Q: The target is precorrin-2 dehydrogenase from Ruminobacter.

Target sequence: MPFFPIFINLDGYRILIVGGGHVACRKAQQLAEYTRNITAVSPVFTGDFQKLKDRISLKQRAFSYDDLLNADLVIAATDDGELNSGIYRRCHESGIPVNVVDCPENCDFYFPALVKRDDLVIGITSSGSAPGVSGTLRKILDDRLPRHAGELLSEIGKLRKKILAEGGRPAENQEYSALIEHFAEEIEGVFK

Starting minibinder sequence: SREEEYEAEFNALFEAIWYLIQEKKRPDSRAFFRAIQQIARQARREGDFKRGIELLERVLRGVE

Predicted structure:
């Protein structure tokens, strides 16, 4: 069964990451592009994780279940399976969505492989079947998607906003349609 | 500022309700946790902690 994709507005969310290893760090790096309300808790953090200290809150200590008081989303990314299972159960009881790394049965949501150009976001999942496939596709798209695709999206969005403010309909506007076609032309290189 | 005072009051009330829900261990505790978490997210998003306090007080009455 494929997972149904949803894009979540993280404004107002407090994110708790439990763990300080490389996997936890990758999740923190992804999330930090969307919110600053991230706390990571671990007795030890990798060097790459320490590079995030100005963007997220690092708490160098053991996790406490009282930490869940301040959490709207939890990523359990420790190397202690019993701890990860306990976090899952407690999050479930407290109505907090949780992702347990490398444990599909204990996940309320998955992190997709991501390609991002400002507000343009592509999420890729194999629904847990083959993470290597999702990662490979992510890399191909990230390498080929024009770096300025986000700037093109911004231009289109500004024009759309202007059309709506003037009482027009973007779907009937020729300049708007031309910008969409230009965007499509810039992207076609991904498939060549 | 007045807004900072409301935020502090909100956070204190939120914490009190959170521990009360945990202590009561009701079958519907999960729904109460979700309600206060949603109220808090909206209050932070909008910067309206005075309204948030009012909503938390309604939840508190339901927990008791």
């Amino acid at each position: 069964m494929p997972f149904f994709p949803i894009f979540i507005n993280l404004d107002g969310y407090r994110i708790l990451i439990v763990g300080g290893g490389h996997v936890a760090c990758r999740k923190a790096q992804q999330l930090a592009e969307y919110t600053r309300n991230i706390t990571a808790v671990s007795p030890v953090f990798t060097g790459d994780f320490q590079k995030l200290k100005d963007r997220i809150s690092l708490k160098q200590r053991a996790f406490s279940y009282d930490d869940l008081l301040n959490a709207d989303l939890v990523i359990a990314a420790t190397d202690d399976g019993e701890l990860n299972s306990g976090i899952y159960r407690r999050c479930h009881e407290s109505g907090i969505p949780v992702n347990v790394v490398d444990c599909p049965e204990n996940c309320d949501f998955y992190f997709p492989a991501l390609v991002k150009r400002d507000d343009l976001v592509i999420g890729i999942t194999s629904s847990g079947s083959a993470p290597g496939v999702s990662g490979t596709l992510r890399k191909i798209l990230d390498d080929r998607l024009p770096r300025h695709a986000g700037e093109l999206l911004s231009e289109i969005g500004k024009l759309r906003k202007k059309i709506l403010a003037e009482g027009g309909r973007p779907a009937e506007n020729q300049e708007y349609s031309a910008l969409i076609e230009h965007f499509a032309e810039e992207i076609e290189g991904v498939f060549k | 500022s007045r807004e900072e005072e409301y935020e502090a009051e909100f956070n204190a009330l939120f914490e009190a309700i959170w521990y009360l829900i945990q202590e009561k261990k009701r079958p519907d505790s999960r729904a109460f946790f979700r309600a206060i978490q949603q109220i808090a997210r909206q209050a932070r998003r909008e910067g309206d902690f005075k309204r948030g306090i009012e909503l938390l007080e309604r939840v508190l009455r339901g927990v008791e």

A: All structures and binding effects here are computational predictions, with no experimental measurements behind them.

Q: The first round tries R34->L in the binder's second helix. How does it compare with the starting design?

A: It ranks about the same. The binder's arginine rests against target G95, a loop residue, and leucine does likewise. Elsewhere, binder Y19 comes into contact with target D66. The positive charge seems dispensable for covering this glycine, although leucine brings no clear advantage. The starting design remains the reference, meaning the best design so far and the one on which the next mutation is made.

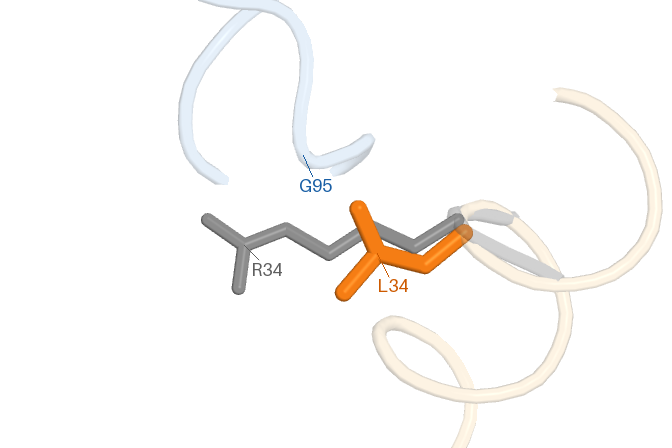
R34->L beside target G95, with the old side chain in gray, the new one in orange and the target in blue. Here and below, any dashes link polar atoms that lie close in one sampled model; the text goes by what most predictions agree on, which may be fewer bonds.

Q: What happens with F33->L, one position earlier in that helix?

A: There is a large predicted loss. Binder F33 lies against S94, at the end of a target helix, but with leucine the binder can no longer be placed reliably on the target. Both side chains are hydrophobic, so the likely difference is shape: a broad, flat ring may cover this surface in a way the smaller leucine cannot. F33 stays.

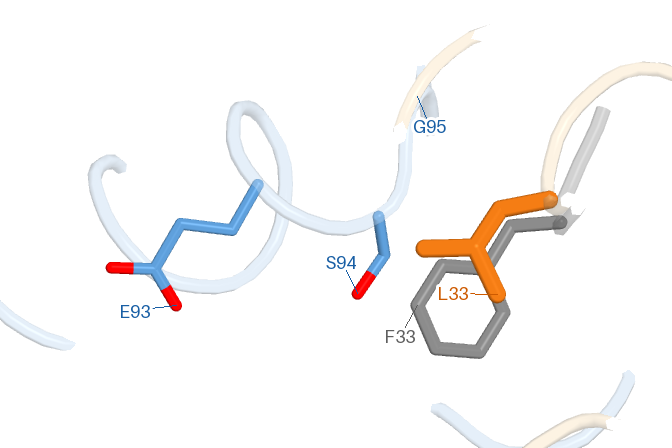
F33->L with target residues E93, S94 and G95.

Q: And R30->E, also in the binder's second helix?

A: That variant ranks far lower. Binder R30 makes a hydrogen bond to the backbone of target H92 and touches target G95, while the glutamate variant has no dependable binding arrangement. Arginine can donate a hydrogen bond to a backbone carbonyl. Glutamate normally cannot, and it would also bring negative charge near target E93. Either effect could contribute, and the mutation is dropped.

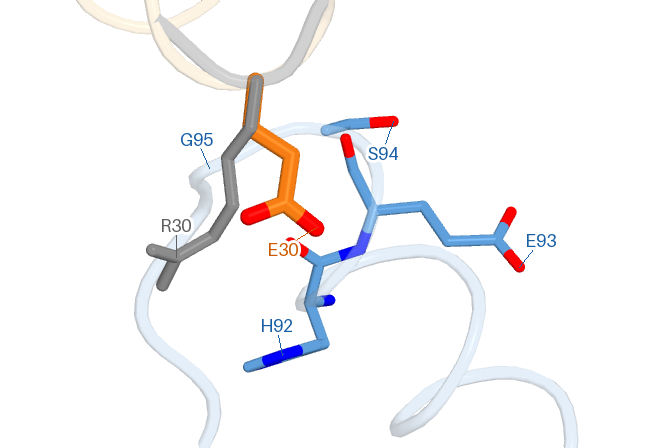
R30->E laid onto the reference pose, with target H92, E93, S94 and G95.

Q: Back at binder position 34, how does R34->Y fare?

A: It is expected to be a weaker binder than the reference. Arginine's contact is with target G95, and the tyrosine complex is too uncertain to say what replaces it. Since leucine is tolerated here, losing the charge is an unlikely cause. More plausibly, the bulky ring fits poorly against the target loop. The reference is unchanged.

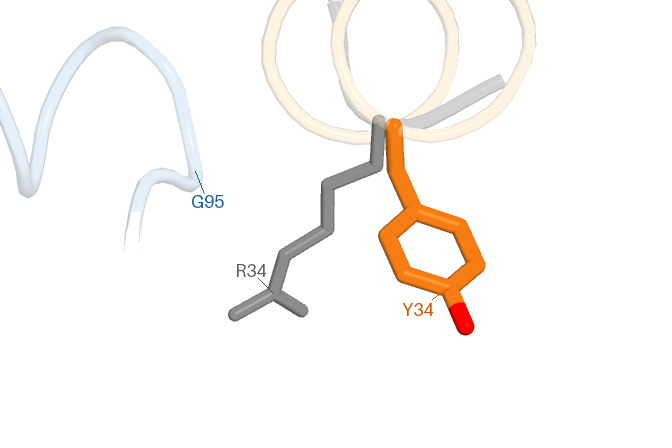
R34->Y next to target G95.

Q: What does R45->L do, toward the far end of the second helix?

A: The modelled interface deteriorates. Binder R45 leans on target D11 and forms a hydrogen bond with its backbone. A leucine side chain cannot make that bond, and the variant has no trustworthy placement on the target. This polar loop appears to suit a long hydrogen-bond donor better than a short hydrocarbon, so R45 is retained.

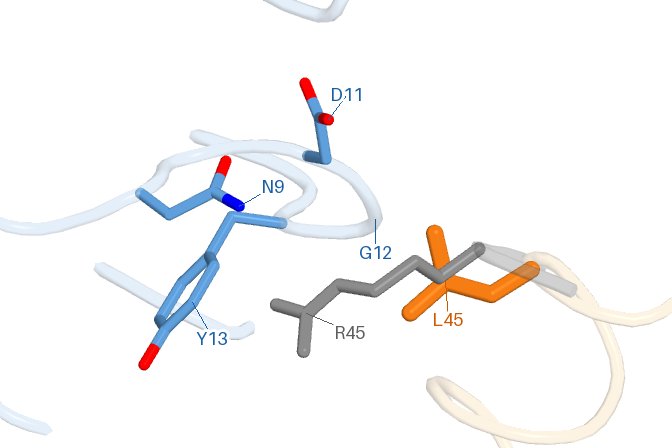
R45->L with target N9, D11, G12 and Y13.

Q: How about Q37->R, in the middle of the same helix?

A: This one is a predicted gain. The binder's glutamine hydrogen-bonds to the backbone of target S94. Arginine keeps that link, also bonds to the backbone of target G95, and settles against target I96. Its longer reach and its guanidinium group, which can donate in several directions, probably suit this run of exposed backbone.

Other contacts shift too. Binder R30 picks up target E93, binder R30 and R34 lose touch with target G95, and binder W18 parts from target L68. The balance is still favorable, and the design with Q37->R becomes the reference.

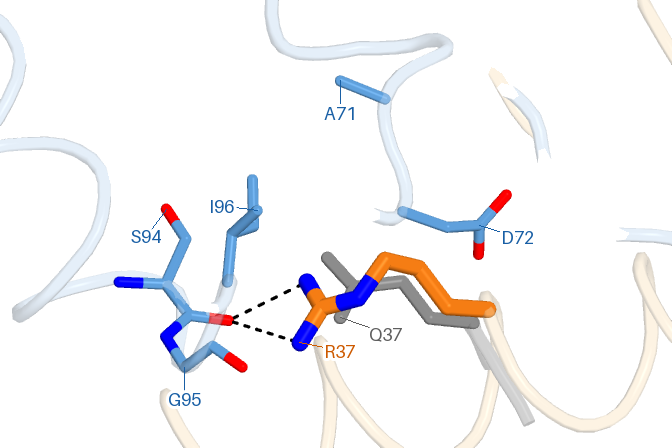
Q37->R among target A71, D72, S94, G95 and I96.

Q: With R37 in place, what is the effect of R44->Q, further along the binder's second helix?

A: The modelled interface deteriorates sharply. Binder R44 forms a salt bridge with target D72, hydrogen-bonds to the backbone of target G12, and lies against both G12 and target R14. Glutamine would relieve the closeness of like charges at R14, but it is shorter and cannot form the salt bridge, and no convincing complex emerges. Arginine's interactions seem to be worth much more than any repulsion costs. R44 stays.

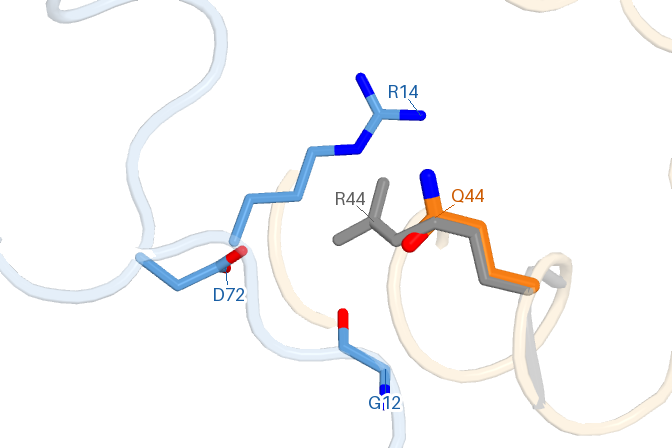
R44->Q overlaid on the reference pose, with target G12, R14 and D72.

Q: And R44->Y at the same position?

A: It ranks far below the reference, again without a well-defined binding mode. Tyrosine offers a large surface and a hydroxyl group, but no positive charge to pair with target D72. Taken with glutamine, this suggests that neither polarity nor bulk is enough, and that the position depends on arginine's charge together with its reach to the target's G12 backbone. The mutation is discarded.

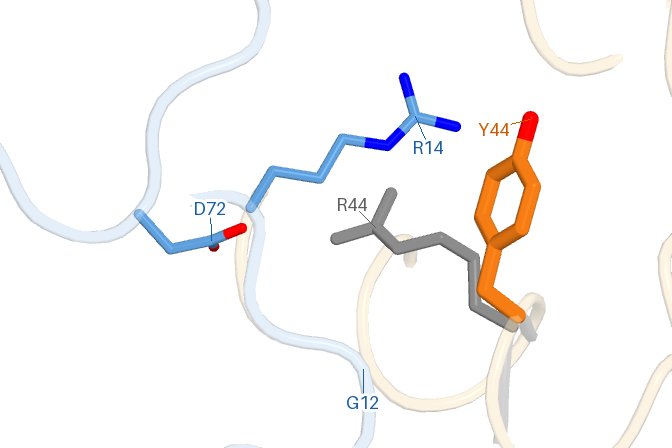
R44->Y placed on the reference pose, near target G12, R14 and D72.

Q: What comes of A40->R, a helical turn before binder R44?

A: The modelled interface improves. The binder's alanine makes no consistent contact with the target. Arginine reaches across to form a salt bridge with target D72, hydrogen-bond to the backbone of target L69 and touch target N70. On the first helix, binder W18 also regains target L68 and meets target S94.

Like R44, the new arginine sits near the positive charge of target R14, and here too the acidic partner and the backbone bond appear to outweigh that drawback. A40->R joins Q37->R in the reference.

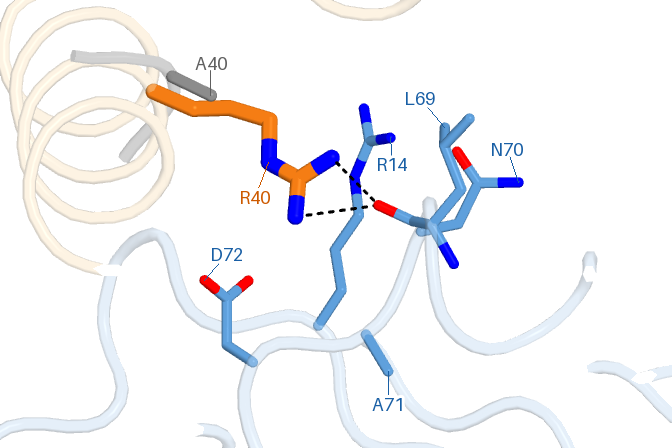
A40->R with target R14, L69, N70, A71 and D72.

Q: Over on the binder's first helix, how does Q22->L turn out?

A: The ranking is essentially unchanged. Binder Q22 hydrogen-bonds to target R90 in the starting design, but only grazes it in the current reference, and leucine has no lasting contact at all. A polar link that comes and goes probably contributes little in this setting. The reference keeps Q22.

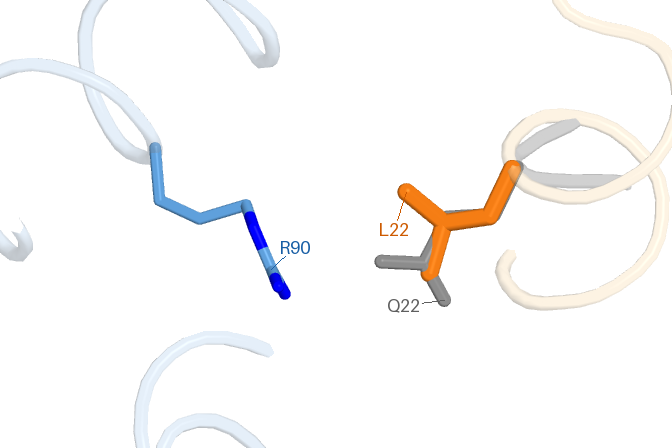
R90 of the target beside the binder's Q22->L.

Q: What about R41->I, on the second helix right after the new R40?

A: The variant is expected to be a stronger binder. Binder R41 lies across target G12, Y13 and D72 and forms a salt bridge with D72. Isoleucine gives up the bridge but touches the same residues, and binder R37 now contacts D72 as well.

One reading is that binder R40 and R44 already supply enough charge for D72, so a compact hydrophobic side chain preserves the fit while easing a crowd of positive charges. R41->I is carried forward.

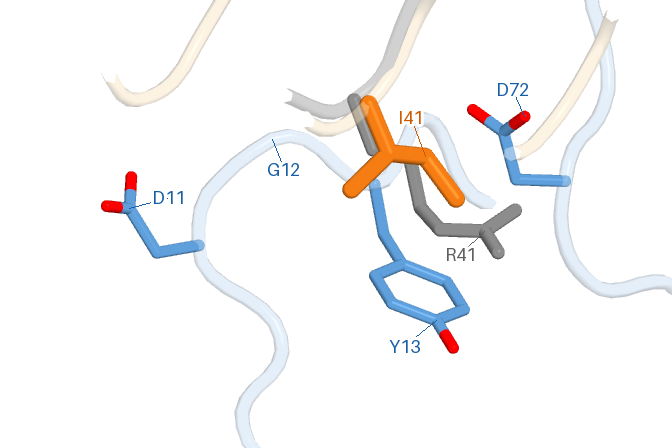
R41->I against target D11, G12, Y13 and D72.

Q: On that reference, what does R34->I do?

A: It ranks higher. Binder R34 is back in contact with target G95 in this reference, and isoleucine covers the same residue. Elsewhere, binder Q22 recovers its hydrogen bond to target R90, and binder R30 trades its close packing with target H92 for contact with G95.

These contacts do not clearly explain the gain. Isoleucine, branched close to its backbone, may fit the glycine more snugly than the neutral leucine substitution or the unfavorable tyrosine. Those rounds use the starting design, however, so the surrounding mutations could also matter. R34->I enters the reference.

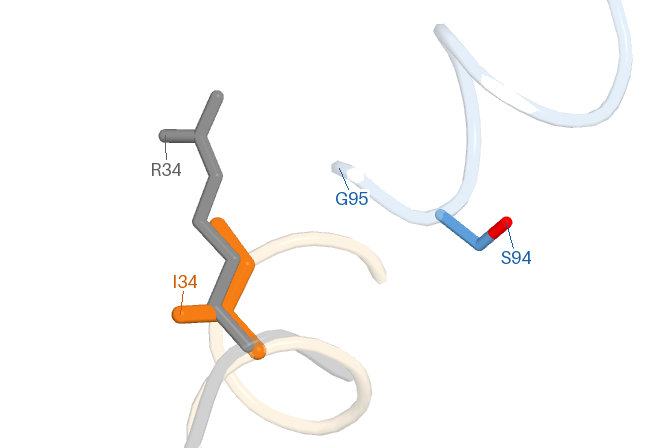
R34->I beside target S94 and G95.

Q: How does R30->K compare, a turn earlier on the binder?

A: There is no clear predicted gain or loss. Lysine keeps the hydrogen bond to the backbone of target H92 and the contact with target G95, though not arginine's contact with target E93. Set beside the large loss with glutamate, this suggests that the position needs a long, positive hydrogen-bond donor, and that either basic residue serves. R30 remains in the reference.

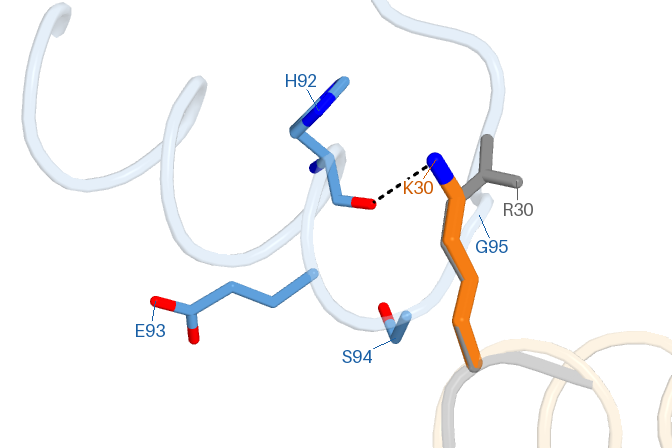
R30->K with target H92, E93, S94 and G95.

Q: And F33->Y in the same helix?

A: The modelled interface holds about level. The binder's tyrosine sits against target S94 just as phenylalanine does, and its hydroxyl adds no evident bond. With tyrosine tolerated and leucine costly in an earlier round, the aromatic ring looks like the feature that matters. The reference keeps F33.

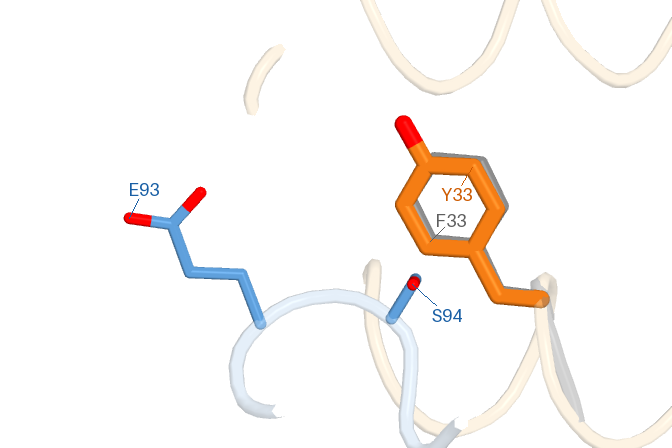
F33->Y next to target E93 and S94.

Q: What happens with E15->A, on the binder's first helix?

A: It ranks alongside the reference. Binder E15 touches target L69, and alanine still does. A leucine side chain offers nothing for a carboxylate to pair with, so the useful part of the glutamate is probably the hydrocarbon nearest its backbone. The mutation is not carried forward.

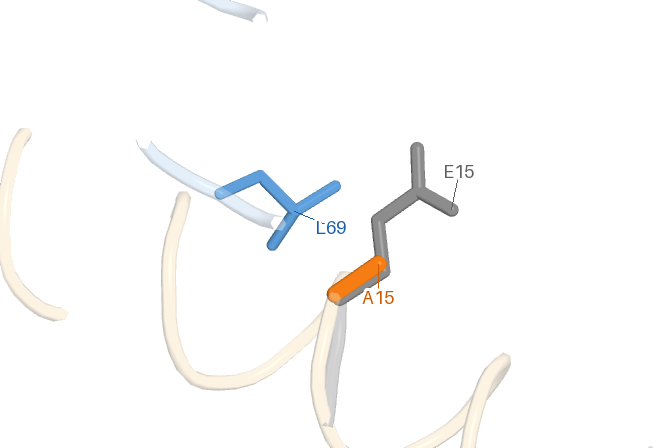
E15->A beside target L69.

Q: Which design is best overall?

A: The one carrying R34->I + Q37->R + A40->R + R41->I. It ranks far higher than the starting design, and its interface is predicted with confidence.

Final sequence: SREEEYEAEFNALFEAIWYLIQEKKRPDSRAFFIAIRQIRIQARREGDFKRGIELLERVLRGVE

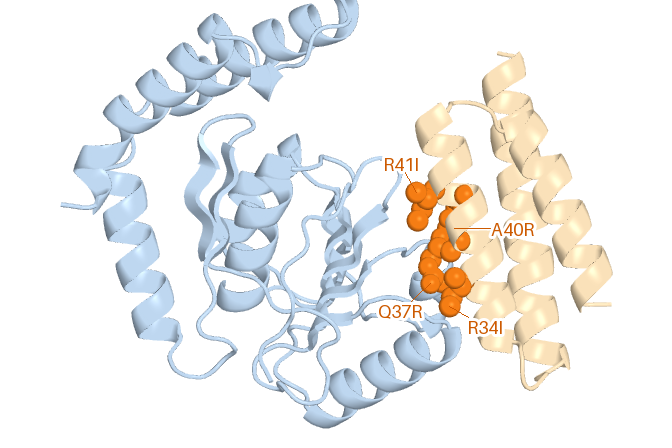
The whole final complex, with the target in pale blue, the binder in pale orange and the side chains that differ from the start as orange spheres.

Q: So what does this target want from a binder?

A: The predictions favor a helix that offers long, positive hydrogen-bond donors to the target's exposed backbone. Binder R30 reaches target H92, with lysine doing about as well, and binder R37 reaches target S94 and G95. Binder R40 and R44 bond to the backbone of target L69 and G12 respectively while both pair with target D72, and binder R45 bonds to target N9 and D11.

Between these, the predictions favor well-shaped nonpolar surfaces: an aromatic ring at binder position 33 against target S94, isoleucine at 34 over target G95, and isoleucine at 41 across target G12, Y13 and D72. On the first helix, binder F14 and W18 cover the patch around target L69, and binder Y19 bonds to target D66, though no round tests their importance. Binder positions 15 and 22 accept the substitutions tried.

The changes to avoid, by these predictions, are a negative charge at binder position 30, leucine in place of the ring at 33, a bulky ring at 34, and uncharged replacements for the arginines at 44 and 45. Positive charge is not favored everywhere: the arginines that rank well here bond to the target's backbone, while those at 34 and 41, which do not, are outranked by isoleucine.